Antibody Fv design against a protein-tyrosine-phosphatase

The target was a protein-tyrosine-phosphatase from Actinomycetota. The site spanned an acidic helix end, the following loop and strand, and neighboring surface residues.

Target sequence: MNFKEIKSISVVCAGNICRSPIGEVVLRDRLDKAGLDIFVDSAGTGNWHEGEDANAKTVKVLRESGYEIAHTARQFKKQWFEERDLILVMDQDNLKNMLAIAPKEHAHKIQLMKKFDPKLNDLDDDHEDLIVPDPYHQPIDDFYEVLDMLEKAADGLVTLLKK

Starting Fv: VH: EVQLQQSGPELVKPGASVKISCKTSGYSFIFYVIYWVKQSLGKSLEWIGGNDPKDGYTTYKQFFKGKATLTVDKSSSTAYMELRSLTSEDSAVYYCARDRNGQPFRMSFWGQGTSVTVSS VL: DIVMTQSQKFMSTSVGDRVSVTCKSSQNVGNLLAWYQQKPGQSPKALIYSASNRASGVPDHFTGSGSGTDFTLTISNVQSADLAEYFCQQYRNNPATFGGGTKLEIK

The two are predicted to dock like this:
């Protein structure tokens, strides 16, 4: 993957209310601090939350950790595969669902976000440690764990983008 | 290098319309919302609205609905704002702007401005 | 709409001084607050994002602080090149709104 050519990134989970909004906010923060001109957004594989704000626990965890969020959920559009240079998914189900609709020439753009954590980059794509668990039905502590995972992955990714 | 190059000054009569262009270069046009901002002489900045080239979605500050129309031309990487039914209240410098990383409503790069003077 | 208030419209200072430009929002905007500098005859230039993060190429004598509703842009060791008008802007809510501006004159 040629990191110098990445100018646009989308973070994708199932509903775009819990995990991918955290990934978007964290990654944008790191890109701003690194002075990198790279577009970031987020989306869901499904449409059932379109138009909704981020989950209340997502908002709370981000704000208590020094971030801010303004978010409206949306479904990933097939045309965006051509427009995005990198598409970061939260788990193997997201990966499978995105690969099912991706044009063959763009499938390589889809990556598990946790592979960018330097401690996890050598793992095979089917490894359970590459999962960012869906916290939707879980207590707020699970949302803090998601935040920690995505911060480590975002730090690793930004290090590669700076080279 | 990111550049937003606006069209030149306009001197127009009350009741007329004007269309301001914002030609972009140095980045992929379709990723970023283009925002428009008004600055009356010696006054603050006022957000007019934004246009997302990806799908044509536009937002307007309520006051500017019916006054301003925002469009884009993807083939020329150019955003446009048309102001209609001009009055002396519309005399201002108008800017286009976009964000660095796609943060909604933030404006990192600004055009040079287009002066519009409405005079009888 | 969120009203952004810069209570001082005009400030006069001298080279080497420390100046604080204040901004108050009518609602909590968290840290989604920017500062812009506009020199005479020029378009606005971004100085600060996220209340305290300097934009690329901005000298470190510009410092942003605050969160929620009260924000400050501090210019330490003012230089003649800092002659400008300074605007705050919230970007938390649609529509985006700007403060009325603070014009800094240097003697």
């Amino acid at each position: 993957m040629n990191f110098k050519e990445i100018k646009s990134i989308s973070v994708v989970c199932a509903g775009n209310i819990c995990r991918s909004p955290i990934g978007e906010v964290v990654l944008r923060d790191r890109l701003d601090k690194a002075g990198l001109d790279i577009f970031v957004d987020s989306a869901g594989t499904g449409n059932w939350h379109e138009g909704e704000d981020a989950n209340a626990k997502t908002v709370k965890v981000l704000r208590e950790s020094g971030y801010e969020i303004a978010h409206t959920a949306r479904q990933f559009k097939k045309q965006w595969f051509e427009e995005r240079d990198l598409i970061l998914v939260m788990d193997q189900d997201n990966l499978k669902n995105m690969l099912a609709i991706a044009p063959k020439e763009h499938a390589h753009k889809i990556q598990l976000m946790k592979k960018f954590d330097p401690k996890l980059n050598d793992l095979d794509d089917d490894h359970e440690d590459l999962i960012v668990p869906d916290p939707y039905h879980q207590p707020i502590d699970d949302f803090y764990e998601v935040l920690d995972m995505l911060e480590k992955a975002a730090d690793g990714l930004v290090t590669l983008l700076k080279k | 290098e990111v550049q937003l190059q606006q069209s030149g000054p306009e001197l127009v009569k009350p009741g007329a319309s004007v269309k301001i262009s914002c030609k972009t270069s140095g980045y992929s046009f379709i990723f970023y919302v283009i925002y428009w901002v008004k600055q009356s002489l010696g006054k603050s900045l006022e957000w007019i609205g934004g246009n997302d080239p990806k799908d044509g979605y536009t937002t307007y500050k309520q006051f500017f609905k019916g006054k301003a129309t925002l469009t884009v031309d993807k083939s020329s990487s150019t955003a446009y704002m048309e102001l209609r039914s001009l009055t002396s209240e519309d005399s201002a410098v108008y800017y286009c702007a976009r964000d660095r990383n796609g943060q909604p409503f933030r404006m990192s790069f600004w055009g040079q401005g287009t002066s519009v003077t409405v005079s009888s | 709409d969120i009203v952004m208030t810069q209570s001082q419209k005009f400030m006069s200072t001298s080279v080497g001084d420390r100046v604080s430009v204040t901004c108050k929002s009518s609602q909590n905007v968290g840290n989604l607050l920017a500062w812009y500098q506009q020199k005479p005859g020029q378009s606005p230039k971004a100085l600060i994002y996220s209340a305290s993060n300097r934009a690329s190429g901005v000298p470190d004598h510009f410092t942003g602080s605050g969160s929620g509703t009260d924000f400050t842009l501090t210019i330490s060791n003012v230089q003649s090149a800092d002659l400008a008008e300074y605007f705050c802007q919230q970007y938390r809510n649609n529509p985006a709104t700007f403060g009325g501006g603070t014009k800094l004159e240097i003697k």

All structures and binding outcomes here were computed, and none was measured. Numbering is sequential along each chain rather than by an antibody scheme, and binder residues are marked heavy or light. The starting Fv served as the first lead.

Round 1 made heavy Asn101Ser/Phe109Asp in CDR-H3. The asparagine had touched target Arg28 and hydrogen-bonded to Asp32 and the Ile38 and Val40 backbone, while the phenylalanine lay against target Asp37. The variant was a far poorer predicted binder and could not be placed reliably. Shortening the asparagine or putting an acid beside target Asp37 could each have been responsible.

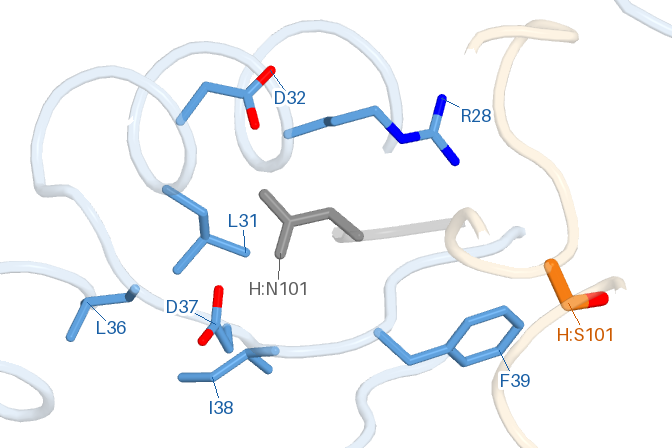
Heavy Asn101Ser is overlaid on the earlier pose near target Arg28, Asp32 and Ile38, with the old side chain gray, the new one orange and target residues blue. In every panel, a dashed line is a polar contact in that particular model; a bond that most other predictions lack is treated as absent in the text.

Round 2 tried heavy Gln103Met/Phe105Leu in CDR-H3. The glutamine had grazed target Arg28, and the phenylalanine had no lasting contact. This gave a better predicted binder, which became the current lead. The methionine rested against target Arg28, plausibly suiting its aliphatic stem, although an indirect contribution from the still unengaged leucine could not be excluded.

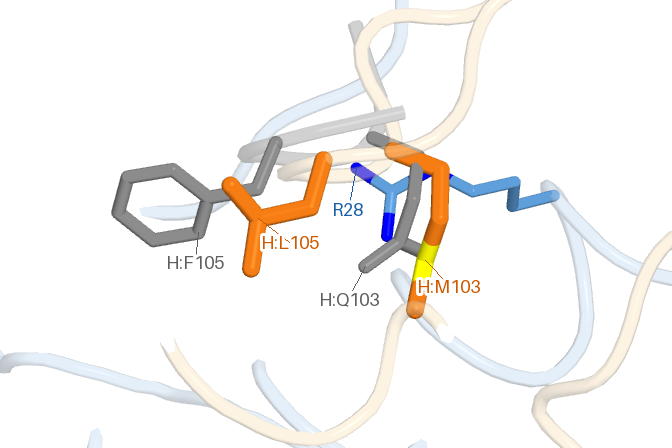
Heavy Gln103Met/Phe105Leu is shown with target Arg28.

Round 3 introduced heavy Arg98Asn, at a CDR-H3 arginine salt-bridged to target Asp37. The result was a much poorer predicted binder with no dependable pose. A short, neutral amide probably could not replace that charge pair.

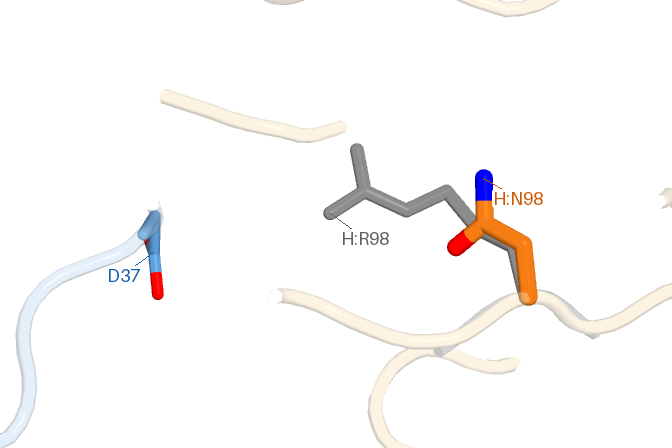
Heavy Arg98Asn is shown with target Asp37.

Round 4 tested heavy Phe31Tyr in CDR-H1, where the ring lay against target Ser8, Phe39, Glu83 and Arg84. It was a poorer predicted binder. The tyrosine hydrogen-bonded to target Ser8 and the Glu83 backbone but lost the Arg84 contact. Those bonds may not have repaid the cost of taking a hydroxyl out of water.

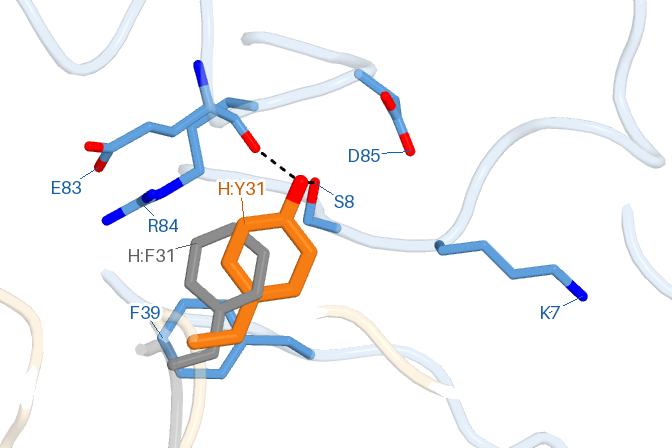
Heavy Phe31Tyr is shown among target Ser8, Phe39, Glu83 and Arg84.

Round 5 made light Asn31Leu/Ser56Asp. The CDR-L1 asparagine had hydrogen-bonded to the target Gly66 backbone, and the CDR-L2 serine had brushed target Gly35. A far poorer predicted binder resulted, and its placement was uncertain. Leucine's side chain cannot hydrogen-bond, and the aspartate may have been repelled by the acidic helix end.

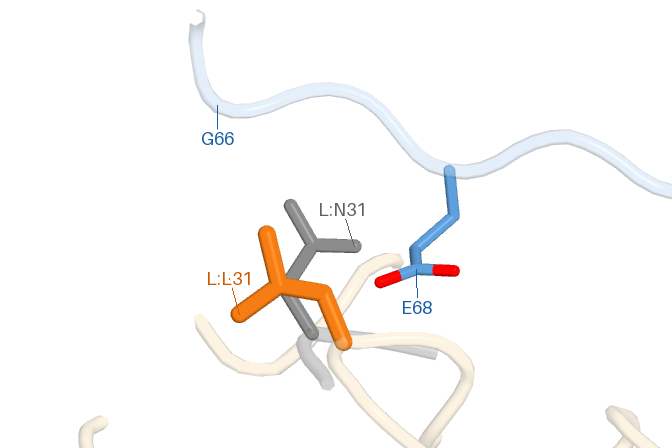
Light Asn31Leu is shown with target Gly66 and Glu68.

Round 6 paired heavy Gly102Ala with light Gly30Glu. The heavy glycine had lightly touched target Arg28 and Phe39, and the light one target Glu68. The pair gave a much poorer predicted binder. The alanine met target Phe39 and the glutamate formed a salt bridge with target Arg63, but heavy Ile30 lost target Glu83, and heavy Arg100 traded packing at target Leu36 and Asp37 for Asp32. Either added side chain may have disturbed how the loops sat.

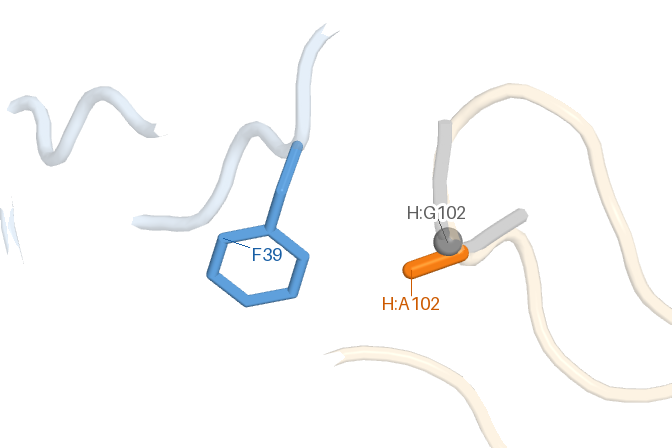
Heavy Gly102Ala is shown with target Phe39.

Round 7 combined heavy Tyr32Ser with light Asn31Arg. The CDR-H1 tyrosine had leaned on target Phe39 and bonded to its backbone, while the asparagine bonded to target Gly66. Predicted binding was about unchanged, and the current lead stayed. The serine held no contact and heavy Phe109 left target Asp37, but the arginine kept the Gly66 bond and added a backbone hydrogen bond with target Glu68. Losses and gains may have canceled.

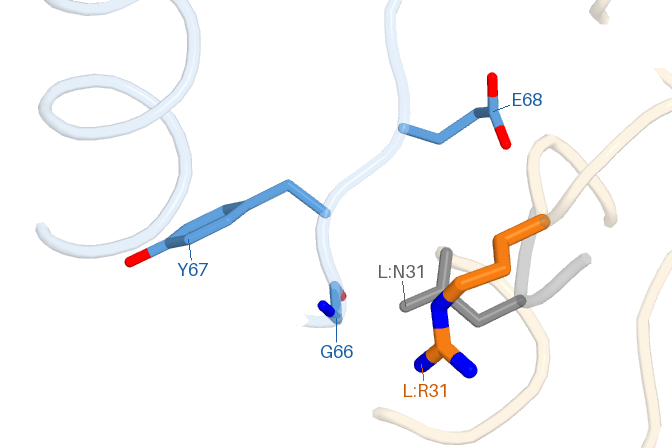
Light Asn31Arg is shown with target Gly66, Tyr67 and Glu68.

Round 8 made heavy Phe31Asn/Met107Phe/Ser108Ala and light Leu32Phe. Heavy Phe31 had covered the patch around target Phe39, light Leu32 had touched target Glu68, and the other two had no stable contacts. This was a poorer predicted binder. The asparagine kept target Phe39 and bonded to Arg84 but lost Ser8 and Glu83, while light Phe32 spread over target Glu68, Ile69 and Ala70. Reduced nonpolar packing at heavy 31 was one possible cause among several.

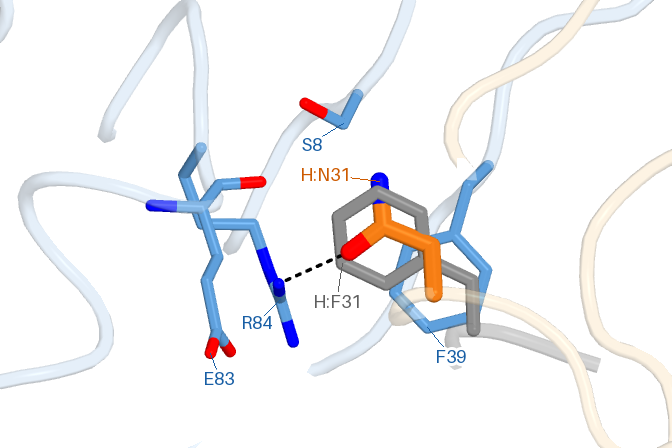
Heavy Phe31Asn is shown with target Ser8, Phe39, Glu83 and Arg84.

Round 9 tried heavy Phe31Leu/Asn101Thr/Arg106Tyr with light Leu32Arg. In that order, the old residues had engaged the target's Phe39 patch, its backbone at Leu36, Ile38 and Val40, its Asp32 and its Glu68. The combination was a far poorer predicted binder and had no reliable pose. Disrupted polar contacts in CDR-H3 were a plausible cause, but no mutation was isolated.

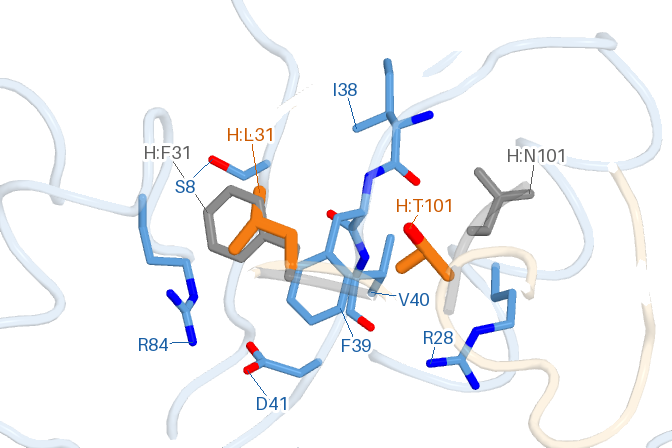
Heavy Phe31Leu/Asn101Thr is overlaid on the earlier pose near target Ser8, Arg28, Ile38, Phe39 and Val40.

Round 10 joined heavy Met103Gln to light Arg92Tyr. The methionine had rested on target Arg28, and the CDR-L3 arginine sat near the like charge of target Arg63. The variant came out a poorer predicted binder. The glutamine only skimmed target Arg28, as the tyrosine did Glu68, and target Glu83 lost heavy Ile30 while gaining a salt bridge with heavy Lys54. This fitted a useful role for the methionine without proving it.

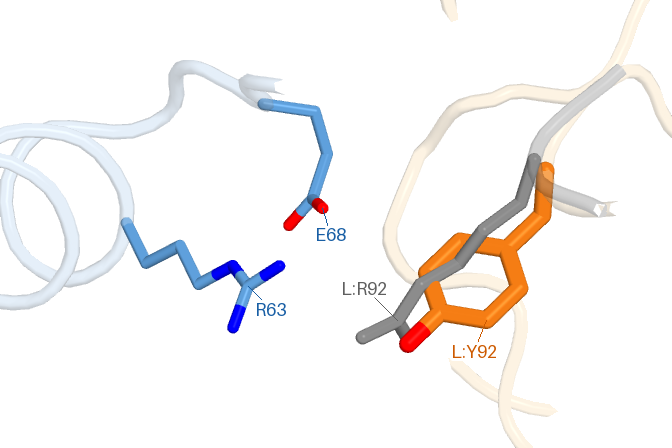
Light Arg92Tyr is shown with target Arg63 and Glu68.

Round 11 tested light Asn31Asp, at the amide bonded to the target Gly66 backbone. It produced a much poorer predicted binder that could not be placed with confidence. Aspartate's side chain cannot donate a hydrogen bond and may have been repelled by target Glu68. A need for a donor would also fit the leucine and arginine variants.

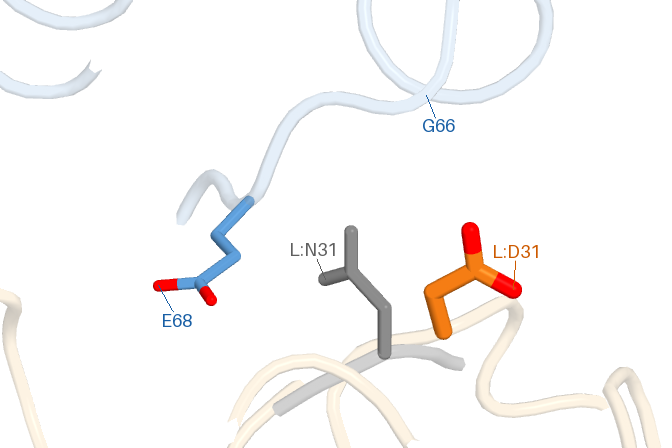
Light Asn31Asp is shown with target Gly66 and Glu68.

Round 12 made heavy Phe31Leu alone, replacing the ring that touched target Ser8, Phe39, Glu83 and Arg84. This was a better predicted binder and became the current lead. The leucine kept only target Ser8 and Phe39, so added contacts did not explain the gain. A compact nonpolar side chain may have fitted more easily than a ring or an amide.

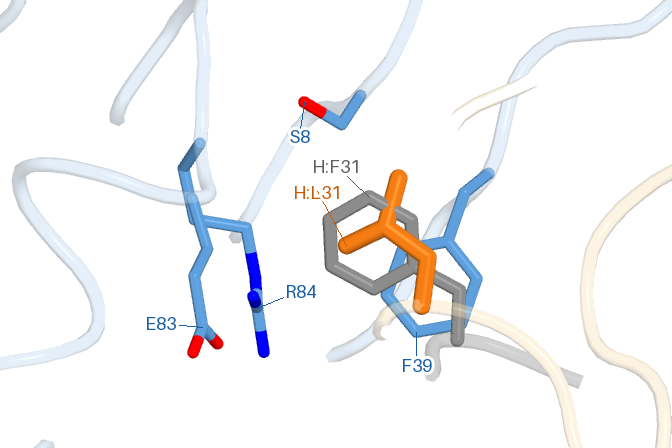
Heavy Phe31Leu is shown with target Ser8, Phe39, Glu83 and Arg84.

Round 13 introduced heavy Arg106Ile, at the CDR-H3 salt bridge to target Asp32. The outcome was a far poorer predicted binder. The isoleucine found no partner, and heavy Arg100 took up target Asp32 while leaving Gly35 and Leu36. Heavy Leu31 also lost target Ser8, suggesting that the substitute bridge came at a cost elsewhere.

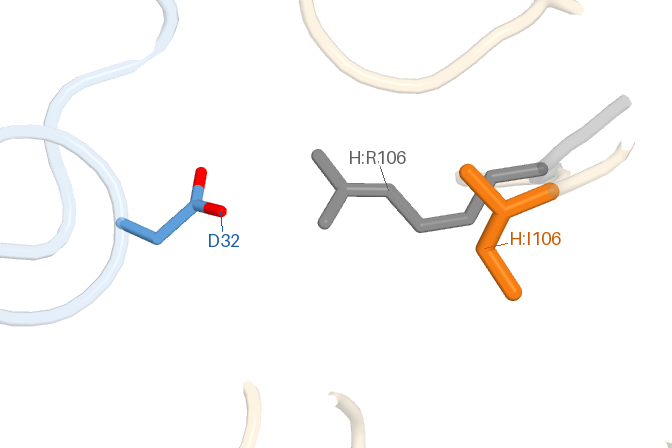
Heavy Arg106Ile is shown with target Asp32.

Round 14 combined heavy Tyr32Phe/Lys54Ser/Ser108Ala with light Val29Ile. The tyrosine had touched target Phe39 and bonded to its backbone, the CDR-H2 lysine had grazed target Phe39 and Arg84, and the others had no lasting contacts. Together they made a better predicted binder, and all were carried forward. The phenylalanine stayed on target Phe39 without the hydrogen bond, and the rest were unengaged. Shedding the hydroxyl, or a positive charge near target Arg84, may have helped, but the effects could not be separated.

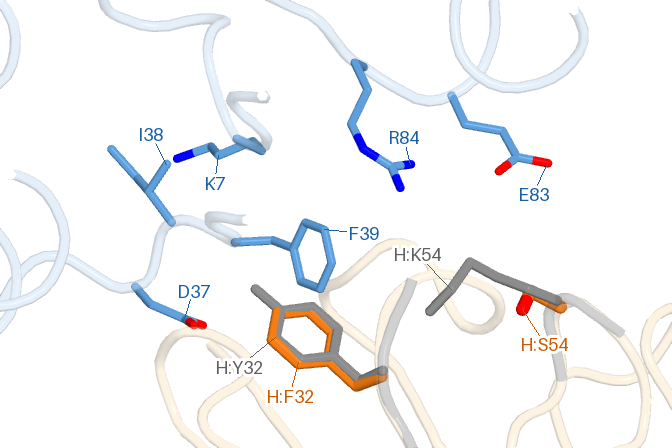
Heavy Tyr32Phe/Lys54Ser is shown near target Asp37, Phe39, Glu83 and Arg84.

Round 15 paired heavy Arg98Tyr with light Gly30Asp. The arginine had bridged to target Asp37, and the glycine had brushed target Glu68. This yielded a much poorer predicted binder. The tyrosine made no stable contact, the aspartate just reached target Arg63, and heavy Arg100 took over the Asp37 bridge. As in round 3, losing heavy Arg98 was a likely cause, though the added acid may have contributed.

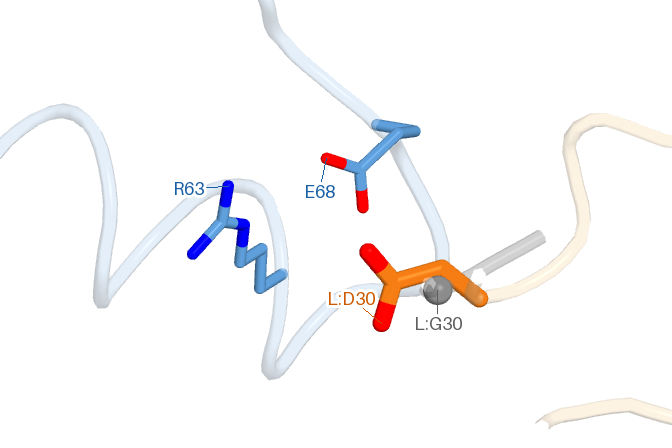
Light Gly30Asp is shown with target Arg63 and Glu68.

Round 16 tried light Ala55Tyr, at a CDR-L2 position without a regular target partner. It was neither a better nor a poorer predicted binder and was not kept. Heavy Arg100 gained contacts with target Asp32, but the tyrosine stayed unengaged, which probably explained the tolerance.

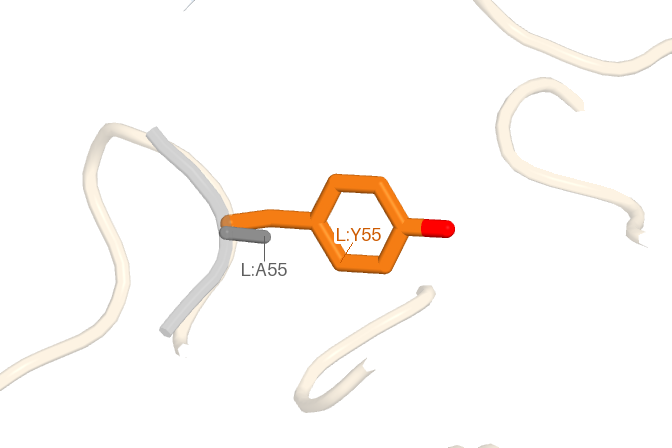
Light Ala55Tyr is shown with no target residue close enough to draw.

Round 17 made heavy Val33His and light Leu32Ile. The CDR-H1 valine had no lasting contact, and the leucine lay against target Glu68. The variant was a poorer predicted binder. The histidine stayed off the target and the isoleucine kept Glu68, so the contacts offered no explanation.

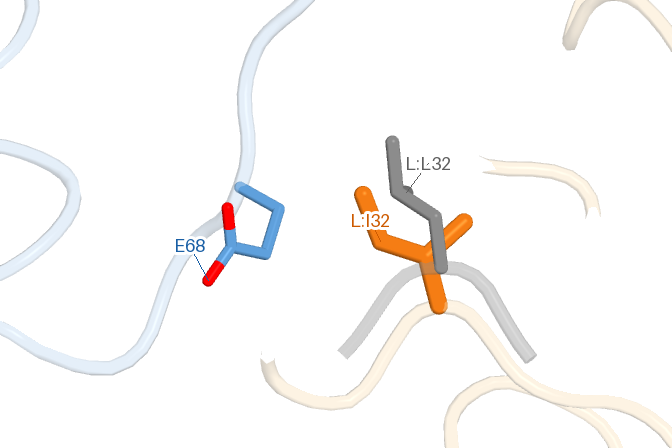
Light Leu32Ile is shown with target Glu68.

The best design was the round 14 lead, a far better predicted binder than the start, with a confidently modelled interface. It carried heavy Phe31Leu/Tyr32Phe/Lys54Ser/Gln103Met/Phe105Leu/Ser108Ala and light Val29Ile.

Final Fv: VH: EVQLQQSGPELVKPGASVKISCKTSGYSFILFVIYWVKQSLGKSLEWIGGNDPSDGYTTYKQFFKGKATLTVDKSSSTAYMELRSLTSEDSAVYYCARDRNGMPLRMAFWGQGTSVTVSS VL: DIVMTQSQKFMSTSVGDRVSVTCKSSQNIGNLLAWYQQKPGQSPKALIYSASNRASGVPDHFTGSGSGTDFTLTISNVQSADLAEYFCQQYRNNPATFGGGTKLEIK

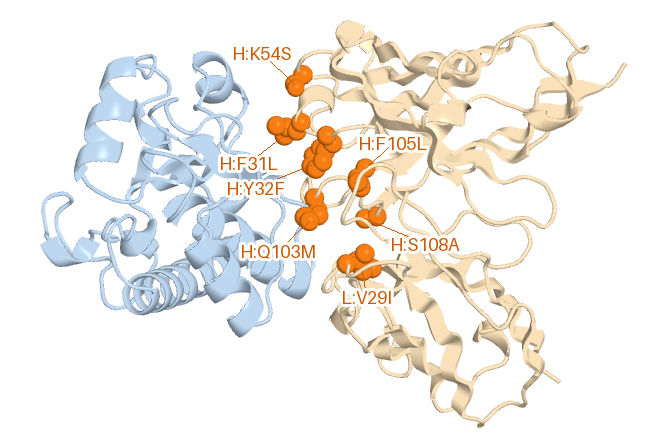
The final complex is shown with the target pale blue, the binder pale orange and side chains that differ from the start as orange spheres.

Overall, the predictions favored an interface carried by CDR-H3, with heavy Arg98 and Arg106 paired to target Asp37 and Asp32, and heavy Asn101 bonded to the target backbone at Leu36, Ile38 and Val40. Around that core they favored nonpolar packing: leucine at heavy 31 on target Ser8 and Phe39 and, less certainly, phenylalanine at heavy 32 on target Phe39 and methionine at heavy 103 on target Arg28. Light 31 appeared to need a hydrogen-bond donor, although its bond to target Gly66 was not among the final contacts. The predictions argued against removing either anchoring arginine, putting polar groups at heavy 31, or adding an acid at light 31 and possibly light 30, near target Glu68.